Antibody recognition of a molybdopterin synthase sulfur carrier subunit

The surface covered by this antibody Fv was a highly charged patch of helix and loop, where arginines lay among acidic side chains and a few small nonpolar ones. It belonged to the molybdopterin synthase sulfur carrier subunit from unclassified Acidobacteriota.

Target sequence: MTVSVLLFARYREAAGTPSVEVEVPANATLADVWDRVRARIPSLRREERPMFSCDRAYARGDRALTGHEEIAVFPPVSGG

Starting Fv: VH: QVQLQESGAEVMKPGASVKISCKATGYIDTDYYIEWMKQRPGGGLEYIGEIYLSDGDTYYNEKFKGKATFTADTSSNTAYMQLSSLTSEDSAVYYCARSYGSLGYWGQGTTLTVSS VL: DIELTQSPATLSVTPGDSVSLSCRASQSVLDYLHWYQQKSHEPPRLLIKYASSRLSGIPSRFSGSGSGTDFTLSINSVETEDFGMYFCGQGIVDQATFGGGTKLEIK

Computed backbone of the complex, before any changes:
């Protein structure tokens, strides 16, 4: 399934785009989506353990996706 | 589904170099990478580094810089790891793995024995 | 580097016993912690990803919990095929590390 991922803060700046589309298998998690984003966007490949939101609510990396969510990814906001 | 096939076991002399291959079959696209791990007998796993098959980009754990070198042949979906200046400390099983949402696909391992 | 400390080093149990394996990280990894099983002469097999997400085909007697620095793999009613080594792992890039492992062995 194809998902659209909004990028924020230094991730947006490093990627040079506010969003990216990636393909993930059925039942993929948010962390799986991030793994694909890093693979597609070389400038993000050293970024790890991002924070997520799904449909504008905070979400954990182990959350499974249906493919219809609004996904946002941003760096940890406090020491991590 | 992805399968990873590594090259066969190697017996090498100190000071030599060896090249281990990892061939990926099944669903392969340009948006993935191969990770390499070392496991000494009775020991835990050590991360060596990774290579992105789409563009050949590499990252090495600082401990293995100068020891390991990664290359890839995207036309055959094969990743390679060369280990140089072999010592007995390099005797181990070496695994390649495909990280598609964590390390879900592992090669069968390549046993390297370095002995005089 | 993030150090993962597994305990105990060895668990000797009888089939049917329930056990818990511990993995502690030297700093927070959020929920980016994975559990692997390794049987003799085999590559590691991923059981649990992202602390608690069991992979398809993994028996429901395996469960994972925790976040941040303290993580647990639980096996309810150990079966004979469960004996072997268990590793926790975290990270992908320059922070990829693994615990030293817990050996689950027959009593």
């Amino acid at each position: 399934m194809t998902v659209s991922v909004l990028l924020f803060a230094r991730y947006r700046e490093a990627a040079g785009t506010p969003s990216v589309e990636v393909e993930v298998p059925a039942n993929a998690t948010l962390a799986d989506v991030w793994d694909r984003v890093r693979a597609r966007i070389p400038s993000l490949r050293r970024e790890e353990r991002p924070m997520f939101s799904c449909d504008r609510a905070y979400a954990r990396g182990d959350r499974a996706l249906t493919g219809h969510e609004e996904i946002a990814v941003f760096p940890p906001v406090s020491g991590g | 589904q992805v399968q990873l096939q590594e090259s066969g076991a190697e017996v090498m002399k100190p000071g030599a170099s060896v090249k281990i291959s990892c061939k990926a079959t099944g669903y392969i696209d340009t948006d993935y990478y191969i990770e390499w791990m070392k496991q000494r007998p009775g020991g835990g796993l050590e991360y060596i580094g990774e290579i992105y098959l789409s563009d050949g980009d590499t990252y090495y754990n600082e401990k293995f810089k100068g020891k390991a070198t990664f290359t890839a042949d995207t036309s055959s979906n094969t990743a390679y790891m060369q280990l140089s200046s072999l010592t007995s400390e390099d005797s181990a099983v070496y695994y390649c793995a495909r990280s598609y949402g964590s390390l879900g696909y592992w090669g069968q391992g390549t046993t390297l024995t370095v002995s005089s | 580097d993030i150090e993962l400390t597994q305990s105990p080093a060895t668990l000797s149990v009888t089939p049917g016993d329930s056990v818990s394996l511990s993995c502690r990280a030297s700093q927070s990894v959020l929920d980016y912690l994975h559990w692997y099983q390794q049987k003799s002469h085999e590559p590691p097999r991923l059981l649990i990803k992202y602390a608690s997400s069991r992979l398809s085909g993994i028996p429901s007697r395996f469960s994972g919990s925790g976040s941040g620095t303290d993580f647990t793999l639980s096996i309810n009613s150990v079966e004979t095929e469960d004996f072997g080594m268990y590793f926790c792992g975290q990270g992908i890039v320059d922070q990829a590390t693994f615990g030293g492992g817990t050996k689950l062995e027959i009593k």

Structures and outcomes alike came from computation, with designs judged by how their modelled interfaces scored and nothing measured at the bench. Numbering is sequential along each chain. Antibody residues are marked VH or VL, and unmarked residues belong to the target. Each design was built on, and compared with, the current lead, which at first was the starting Fv.

1. Glutamate in place of VL Tyr32, with arginine in place of VL Ser53, scored far below the current lead. The tyrosine had rested on Arg49 and Pro50 and hydrogen-bonded to the Pro50 backbone, while the serine only grazed Asp62. No reliable binding mode emerged. Both new charges looked complementary to their neighbours, but that probably could not make up for the lost ring.

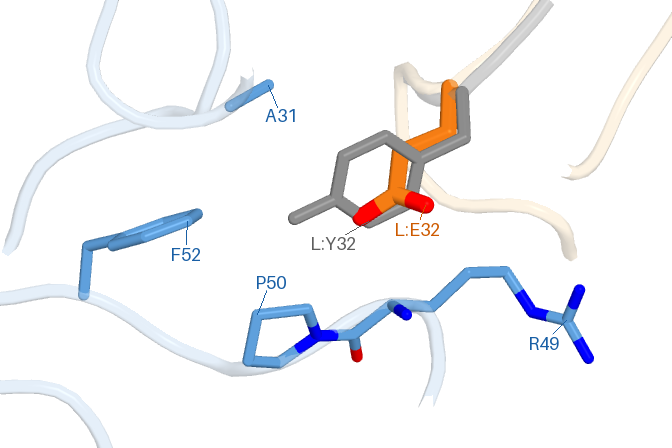
Glutamate in place of VL Tyr32 near Arg49 and Pro50, with the old side chain gray, the new one orange and target residues blue. Dashes in these pictures mark polar contacts in a single prediction; a bond that most other predictions lack is treated as absent in the text.

2. With alanine in place of VH Ser99 and lysine in place of VL Tyr32, the design scored far below the current lead. The serine had hardly reached Asp35, so suspicion fell on the lysine, which exchanged a flat ring for a positive charge beside Arg49. The complex could not be modelled with confidence.

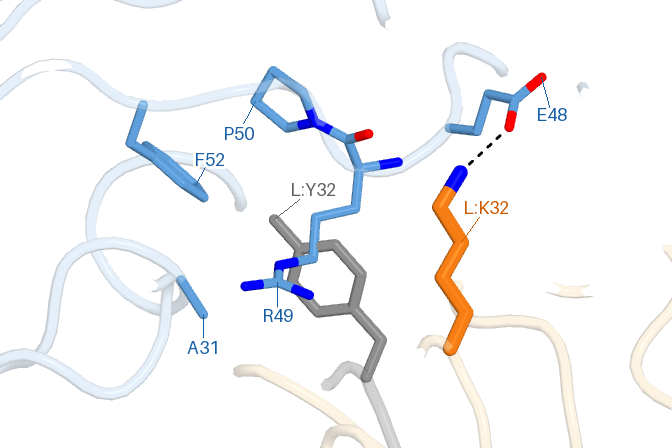
Lysine in place of VL Tyr32, with Glu48, Arg49 and Pro50.

3. Valine in place of VL Ile92 and lysine in place of VL Asp94 scored about level with the current lead, which was kept. The isoleucine's faint contacts disappeared. The aspartate had paired with Arg46 but sat near the like-charged Glu48, and the lysine only brushed both. VH Asp57 and VH Thr58 took up Arg46, perhaps compensating, although VH contacts with Arg38, Ala39 and Arg40 lapsed.

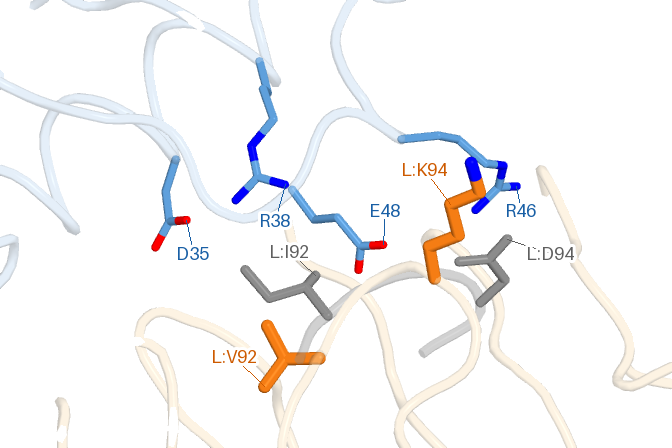
Valine in place of VL Ile92 and lysine in place of VL Asp94, with Arg38, Arg46 and Glu48.

4. Valine in place of VH Tyr100, with phenylalanine in place of VL Ile92, scored above the current lead and replaced it. The valine gave up the tyrosine's packing on Arg36 and its hydrogen bond to the Glu23 backbone. The phenylalanine, however, lay against Glu48 and Pro76 and made a main-chain hydrogen bond with Arg49, which the VL Gly91 backbone now also engaged. The ring plausibly filled space that isoleucine had left open, though neither substitution was tested alone.

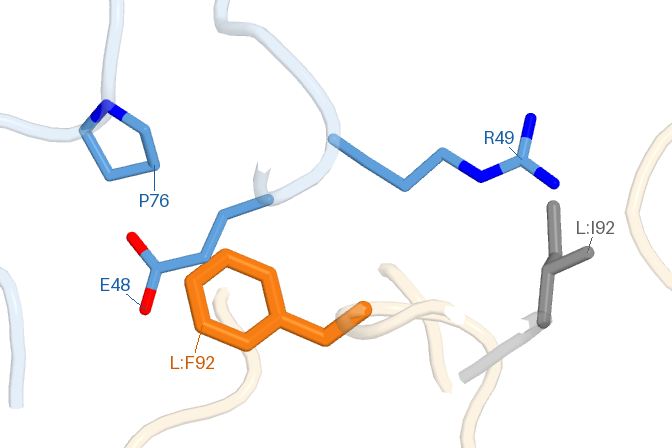
Phenylalanine in place of VL Ile92, with Glu48, Arg49 and Pro76.

5. A design with leucine in place of VL Tyr32 and glycine in place of VL Tyr50 scored far below the current lead. The first ring had covered Arg49 and Pro50, and the second Ala31, Gly61 and Asp62. Removing both stripped much of the flat packing surface from VL, which may be why no dependable pose was found.

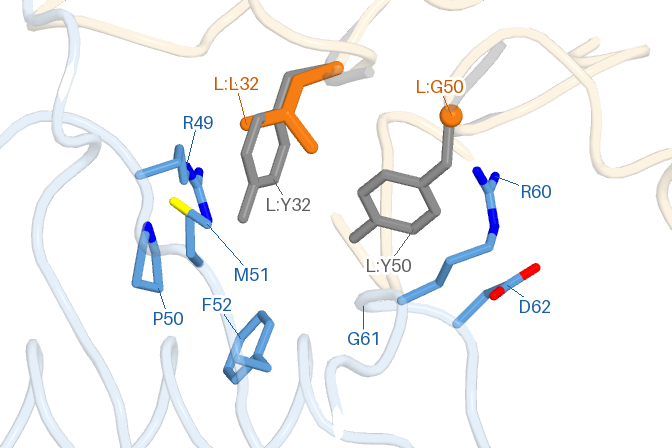
Leucine in place of VL Tyr32 and glycine in place of VL Tyr50, with Arg49, Pro50, Gly61 and Asp62.

6. Proline in place of VL Tyr32 and phenylalanine in place of VL Lys49 scored below the current lead. The framework lysine had only skimmed the target, whereas the phenylalanine settled against Thr29 and Asp62. But the proline made no lasting contact, the antibody shifted, and the VL Gly91 hydrogen bond to Arg49 was lost. New packing at the framework apparently did not offset these losses.

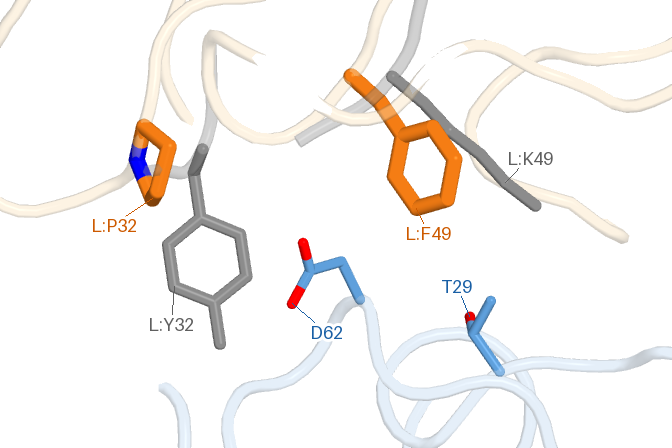
Proline in place of VL Tyr32 and phenylalanine in place of VL Lys49, with Thr29 and Asp62.

7. The design carrying glycine in place of VH Asp31 and aspartate in place of VL Ser53 scored far below the current lead. In the lead, VH Asp31 lay against Ala39, and the serine hydrogen-bonded to Arg60 and Asp62. No trustworthy pose remained. A hydroxyl can serve partners of either charge, whereas a carboxylate might have repelled Asp62; the lost VH side chain could also have mattered.

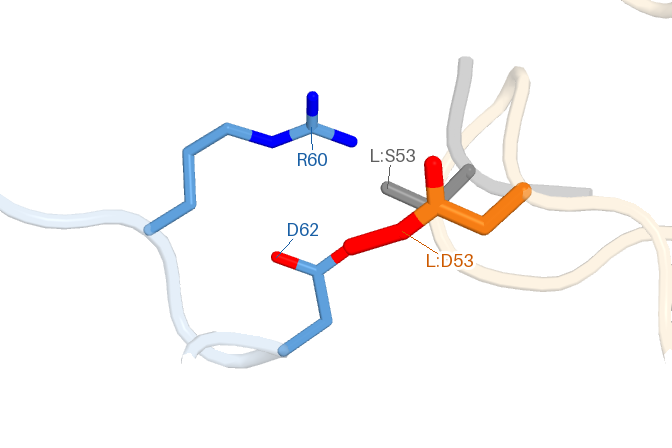
Aspartate in place of VL Ser53, with Arg60 and Asp62.

8. Phenylalanine in place of VH Tyr27, with proline in place of VH Tyr52, scored below the current lead. VH Tyr27 had touched Pro25, while VH Tyr52 had hydrogen-bonded to Arg38 and leaned on Ala39 and Arg45. Neither replacement held a contact, and the VH Asp55 salt bridge to Arg45 vanished. Proline was probably too short to reach, and may have distorted the loop.

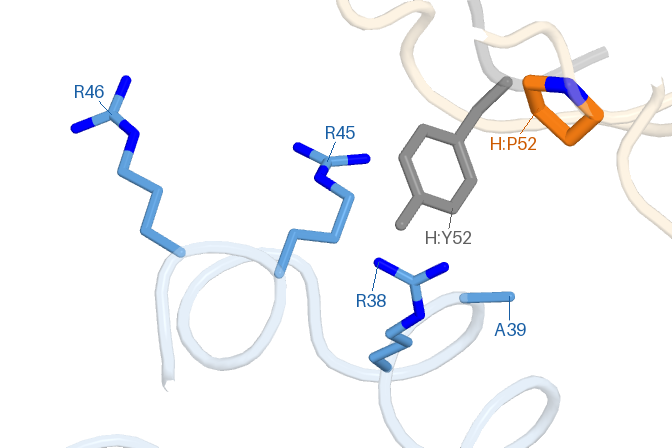
Proline in place of VH Tyr52, with Arg38, Ala39 and Arg45.

9. Phenylalanine in place of VL Tyr50 and histidine in place of VL Ser53 scored on a par with the current lead, which stayed. The phenylalanine reproduced the tyrosine's contacts, including the backbone hydrogen bond to Arg60, suggesting that the hydroxyl was dispensable. The histidine kept the serine's hydrogen bond to Asp62, though not that to Arg60.

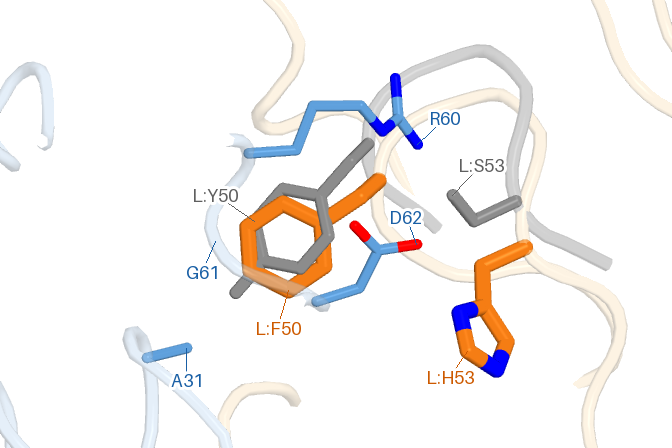
Phenylalanine in place of VL Tyr50 and histidine in place of VL Ser53, with Ala31, Arg60, Gly61 and Asp62.

10. With serine in place of VL Leu30 and leucine in place of VL Asp31, the design scored below the current lead. The serine lost the nonpolar contact with Pro76, and the new leucine could not form the aspartate's salt bridge with Arg60. Each position had seemingly been matched to its partner already.

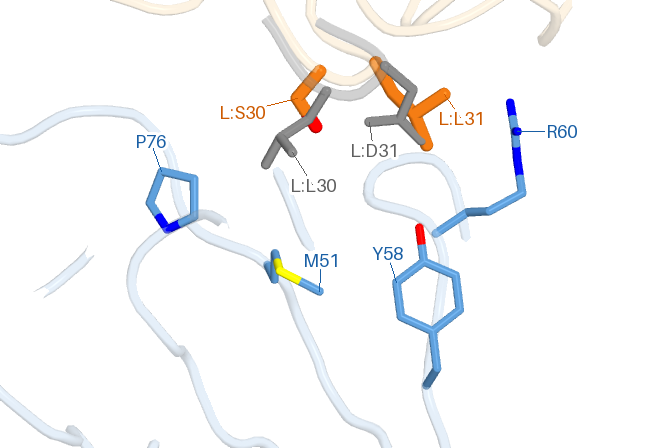
Serine in place of VL Leu30 and leucine in place of VL Asp31, with Arg60 and Pro76.

11. Aspartate in place of VH Tyr59 and histidine in place of VL Val93 scored below the current lead. The tyrosine had lain along Arg46, but the shorter aspartate made no stable contact despite its opposite charge. The histidine, like the valine, merely grazed Glu48. Lost ring packing was a likely cause, along with lapsed contacts at Ala31, Arg38 and Ala39.

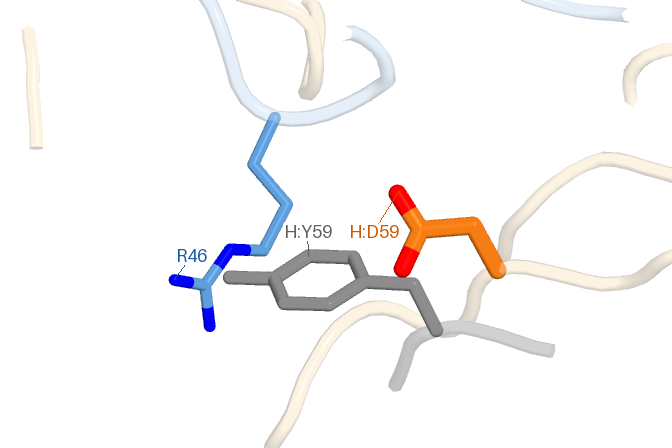
Aspartate in place of VH Tyr59, with Arg46.

12. Aspartate in place of VH Tyr52, with arginine in place of VH Ser102, scored far below the current lead. The design lost the ring against Ala39 and Arg45, and a long cation replaced the small hydroxyl that had hydrogen-bonded to Asp32. No confident complex was predicted, and either lost packing or crowding could have been responsible.

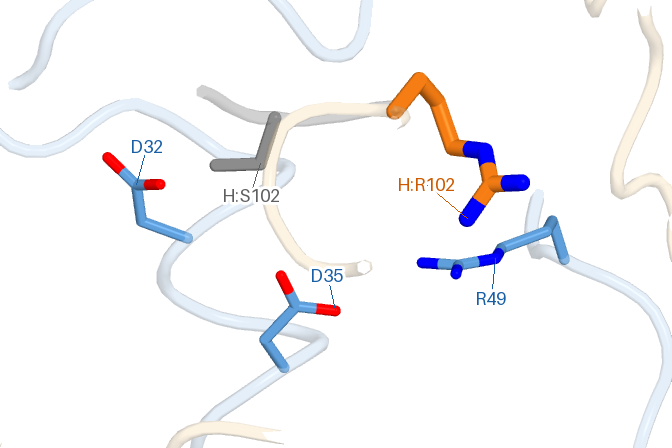
Arginine in place of VH Ser102, with Asp32, Asp35 and Arg49.

13. Alanine in place of VH Tyr33 and phenylalanine in place of VL Leu30 scored above the current lead, and both substitutions were carried forward. The alanine forfeited hydrogen bonds to Arg38 and Arg49. The phenylalanine met Pro76, as the leucine had, and VL Asp94 gained packing on Arg46. An aromatic face may have suited the proline better, but the contacts did not clearly explain the gain.

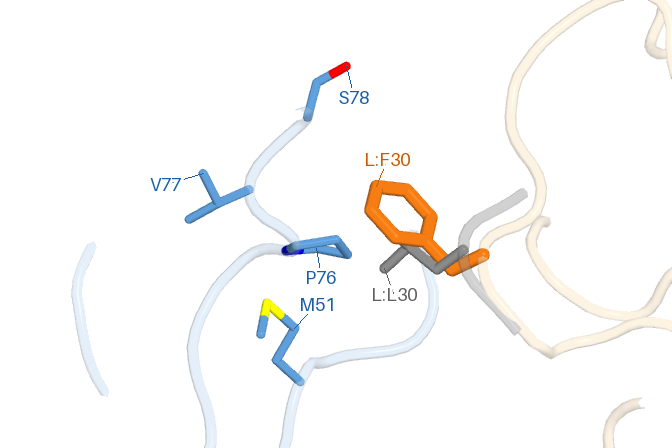
Phenylalanine in place of VL Leu30, with Pro76, Val77 and Ser78.

14. The design with lysine in place of VH Tyr59 and tyrosine in place of VL Phe30 scored below the current lead. Packing on Arg46 and Pro76 persisted, but the lysine brought a positive charge near Arg38, and VL Asp94 lost its salt bridge to that arginine. Repulsion seemed a likelier cause than the added hydroxyl.

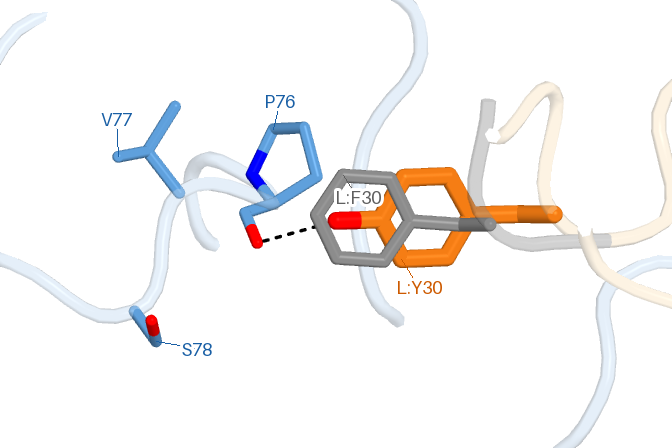
Tyrosine in place of VL Phe30, with Pro76, Val77 and Ser78.

15. Lysine in place of VH Tyr59, this time with aspartate in place of VH Val100, scored far below the current lead. The valine had sat at the fringe of Asp32 and Asp35, so both substitutions risked setting like charges together, one in a basic patch and one in an acidic patch. The model found no reliable pose.

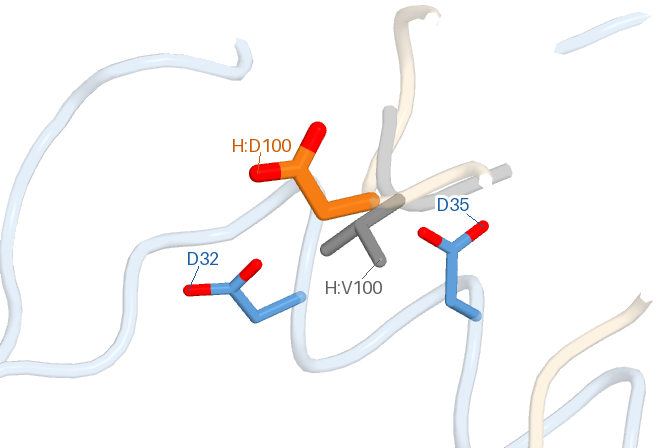
Aspartate in place of VH Val100, with Asp32 and Asp35.

16. Leucine in place of VL Asp31 and arginine in place of VL Tyr32 scored far below the current lead. The leucine lay against Arg60 and Asp62 without the former salt bridge, and the arginine left Arg49 and Pro50 for the Glu48 backbone. The antibody moved, parting VL Phe30 from Pro76 and VH Asp31 from Arg36. The original pair probably helped to fix its orientation.

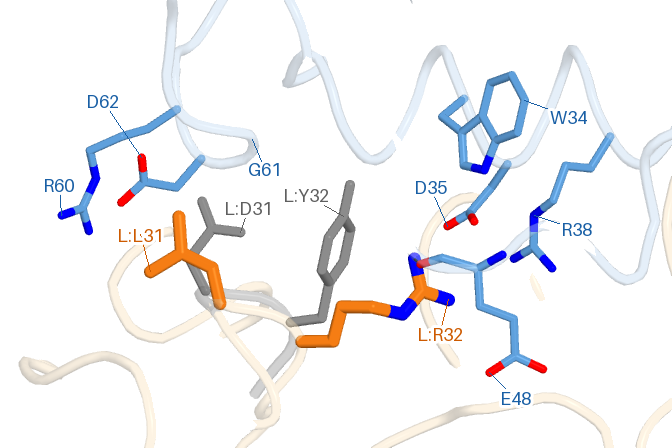
Leucine in place of VL Asp31 and arginine in place of VL Tyr32, with Glu48, Arg60 and Asp62.

17. Methionine in place of VH Tyr52, with threonine in place of VL Asp94, scored much the same as the current lead and was not adopted. The methionine kept packing on Arg45 but not Ala39. The threonine traded salt bridges with Arg38 and Arg46 for a hydrogen bond to the Arg45 backbone. VH Glu50 picked up Arg38, which may have cushioned the loss.

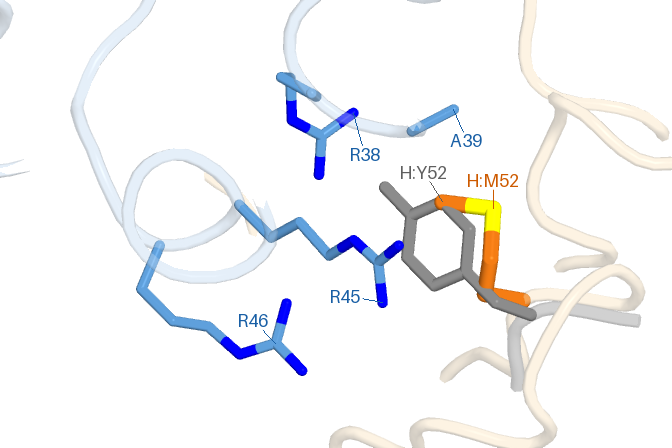
Methionine in place of VH Tyr52, with Arg38, Ala39 and Arg45.

18. Tryptophan in place of VH Tyr52 and asparagine in place of VL Gly91 scored above the current lead and succeeded it. The larger ring added Arg38 to the existing packing on Ala39 and Arg45. The asparagine preserved the backbone hydrogen bond to Arg49 and laid a side chain against it. Both covered more arginine surface, so either might have supplied the gain.

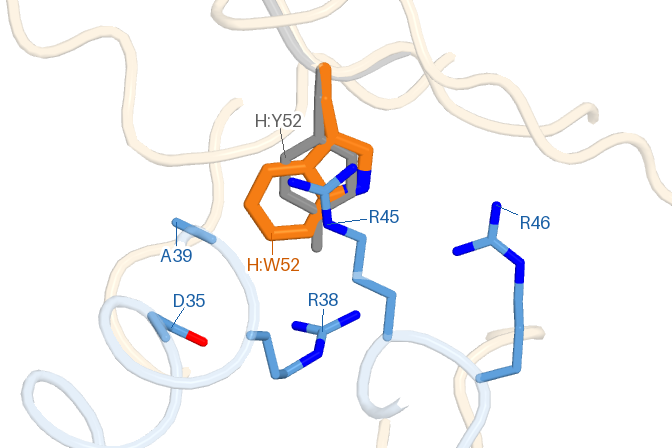
Tryptophan in place of VH Tyr52, with Arg38, Ala39 and Arg45.

Design 18 was the best overall, scoring far above the starting Fv with a confidently predicted interface. It combined the substitutions of designs 4, 13 and 18.

Final Fv: VH: QVQLQESGAEVMKPGASVKISCKATGYIDTDYAIEWMKQRPGGGLEYIGEIWLSDGDTYYNEKFKGKATFTADTSSNTAYMQLSSLTSEDSAVYYCARSVGSLGYWGQGTTLTVSS VL: DIELTQSPATLSVTPGDSVSLSCRASQSVFDYLHWYQQKSHEPPRLLIKYASSRLSGIPSRFSGSGSGTDFTLSINSVETEDFGMYFCGQNFVDQATFGGGTKLEIK

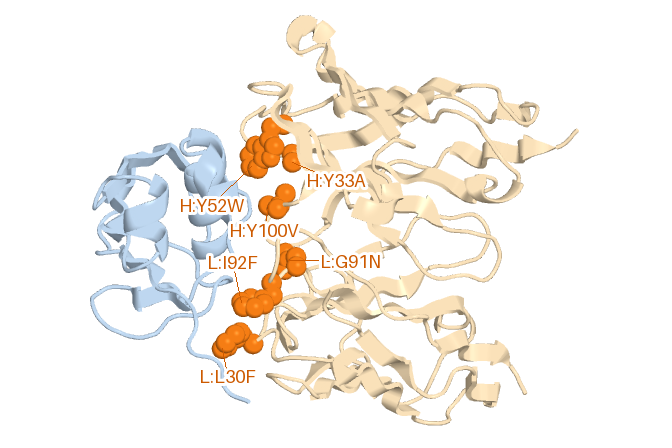
The final complex, with the target pale blue, the antibody pale orange and side chains that differ from the start as orange spheres.

Because substitutions came in pairs, preferences at single positions remained inferences. The predictions favored aromatic rings against the target's arginines and prolines: VL Tyr32 on Arg49 and Pro50, VH Trp52 across Arg38, Ala39 and Arg45, VH Tyr59 on Arg46, and VL Phe30 and VL Phe92 at Pro76. Tyrosine or phenylalanine served at VL position 50, and VL Asn91 added cover on Arg49. Around these, acidic side chains paired VL Asp31 with Arg60, VH Asp29 and VH Asp31 with Arg36, and VH Asp55 and VH Asp57 with Arg45, whereas VL Asp94 appeared replaceable. Serine or histidine at VL position 53 suited Asp62.

The predictions disfavored every design that replaced VL Tyr32 or VH Tyr59, as well as proline or aspartate at VH position 52 and arginine or aspartate at VL position 53. They also argued against positive charge near Arg38 and negative charge near Asp32 and Asp35. Above all, they favored keeping a ring that already lay on an arginine over exchanging it for an opposite charge.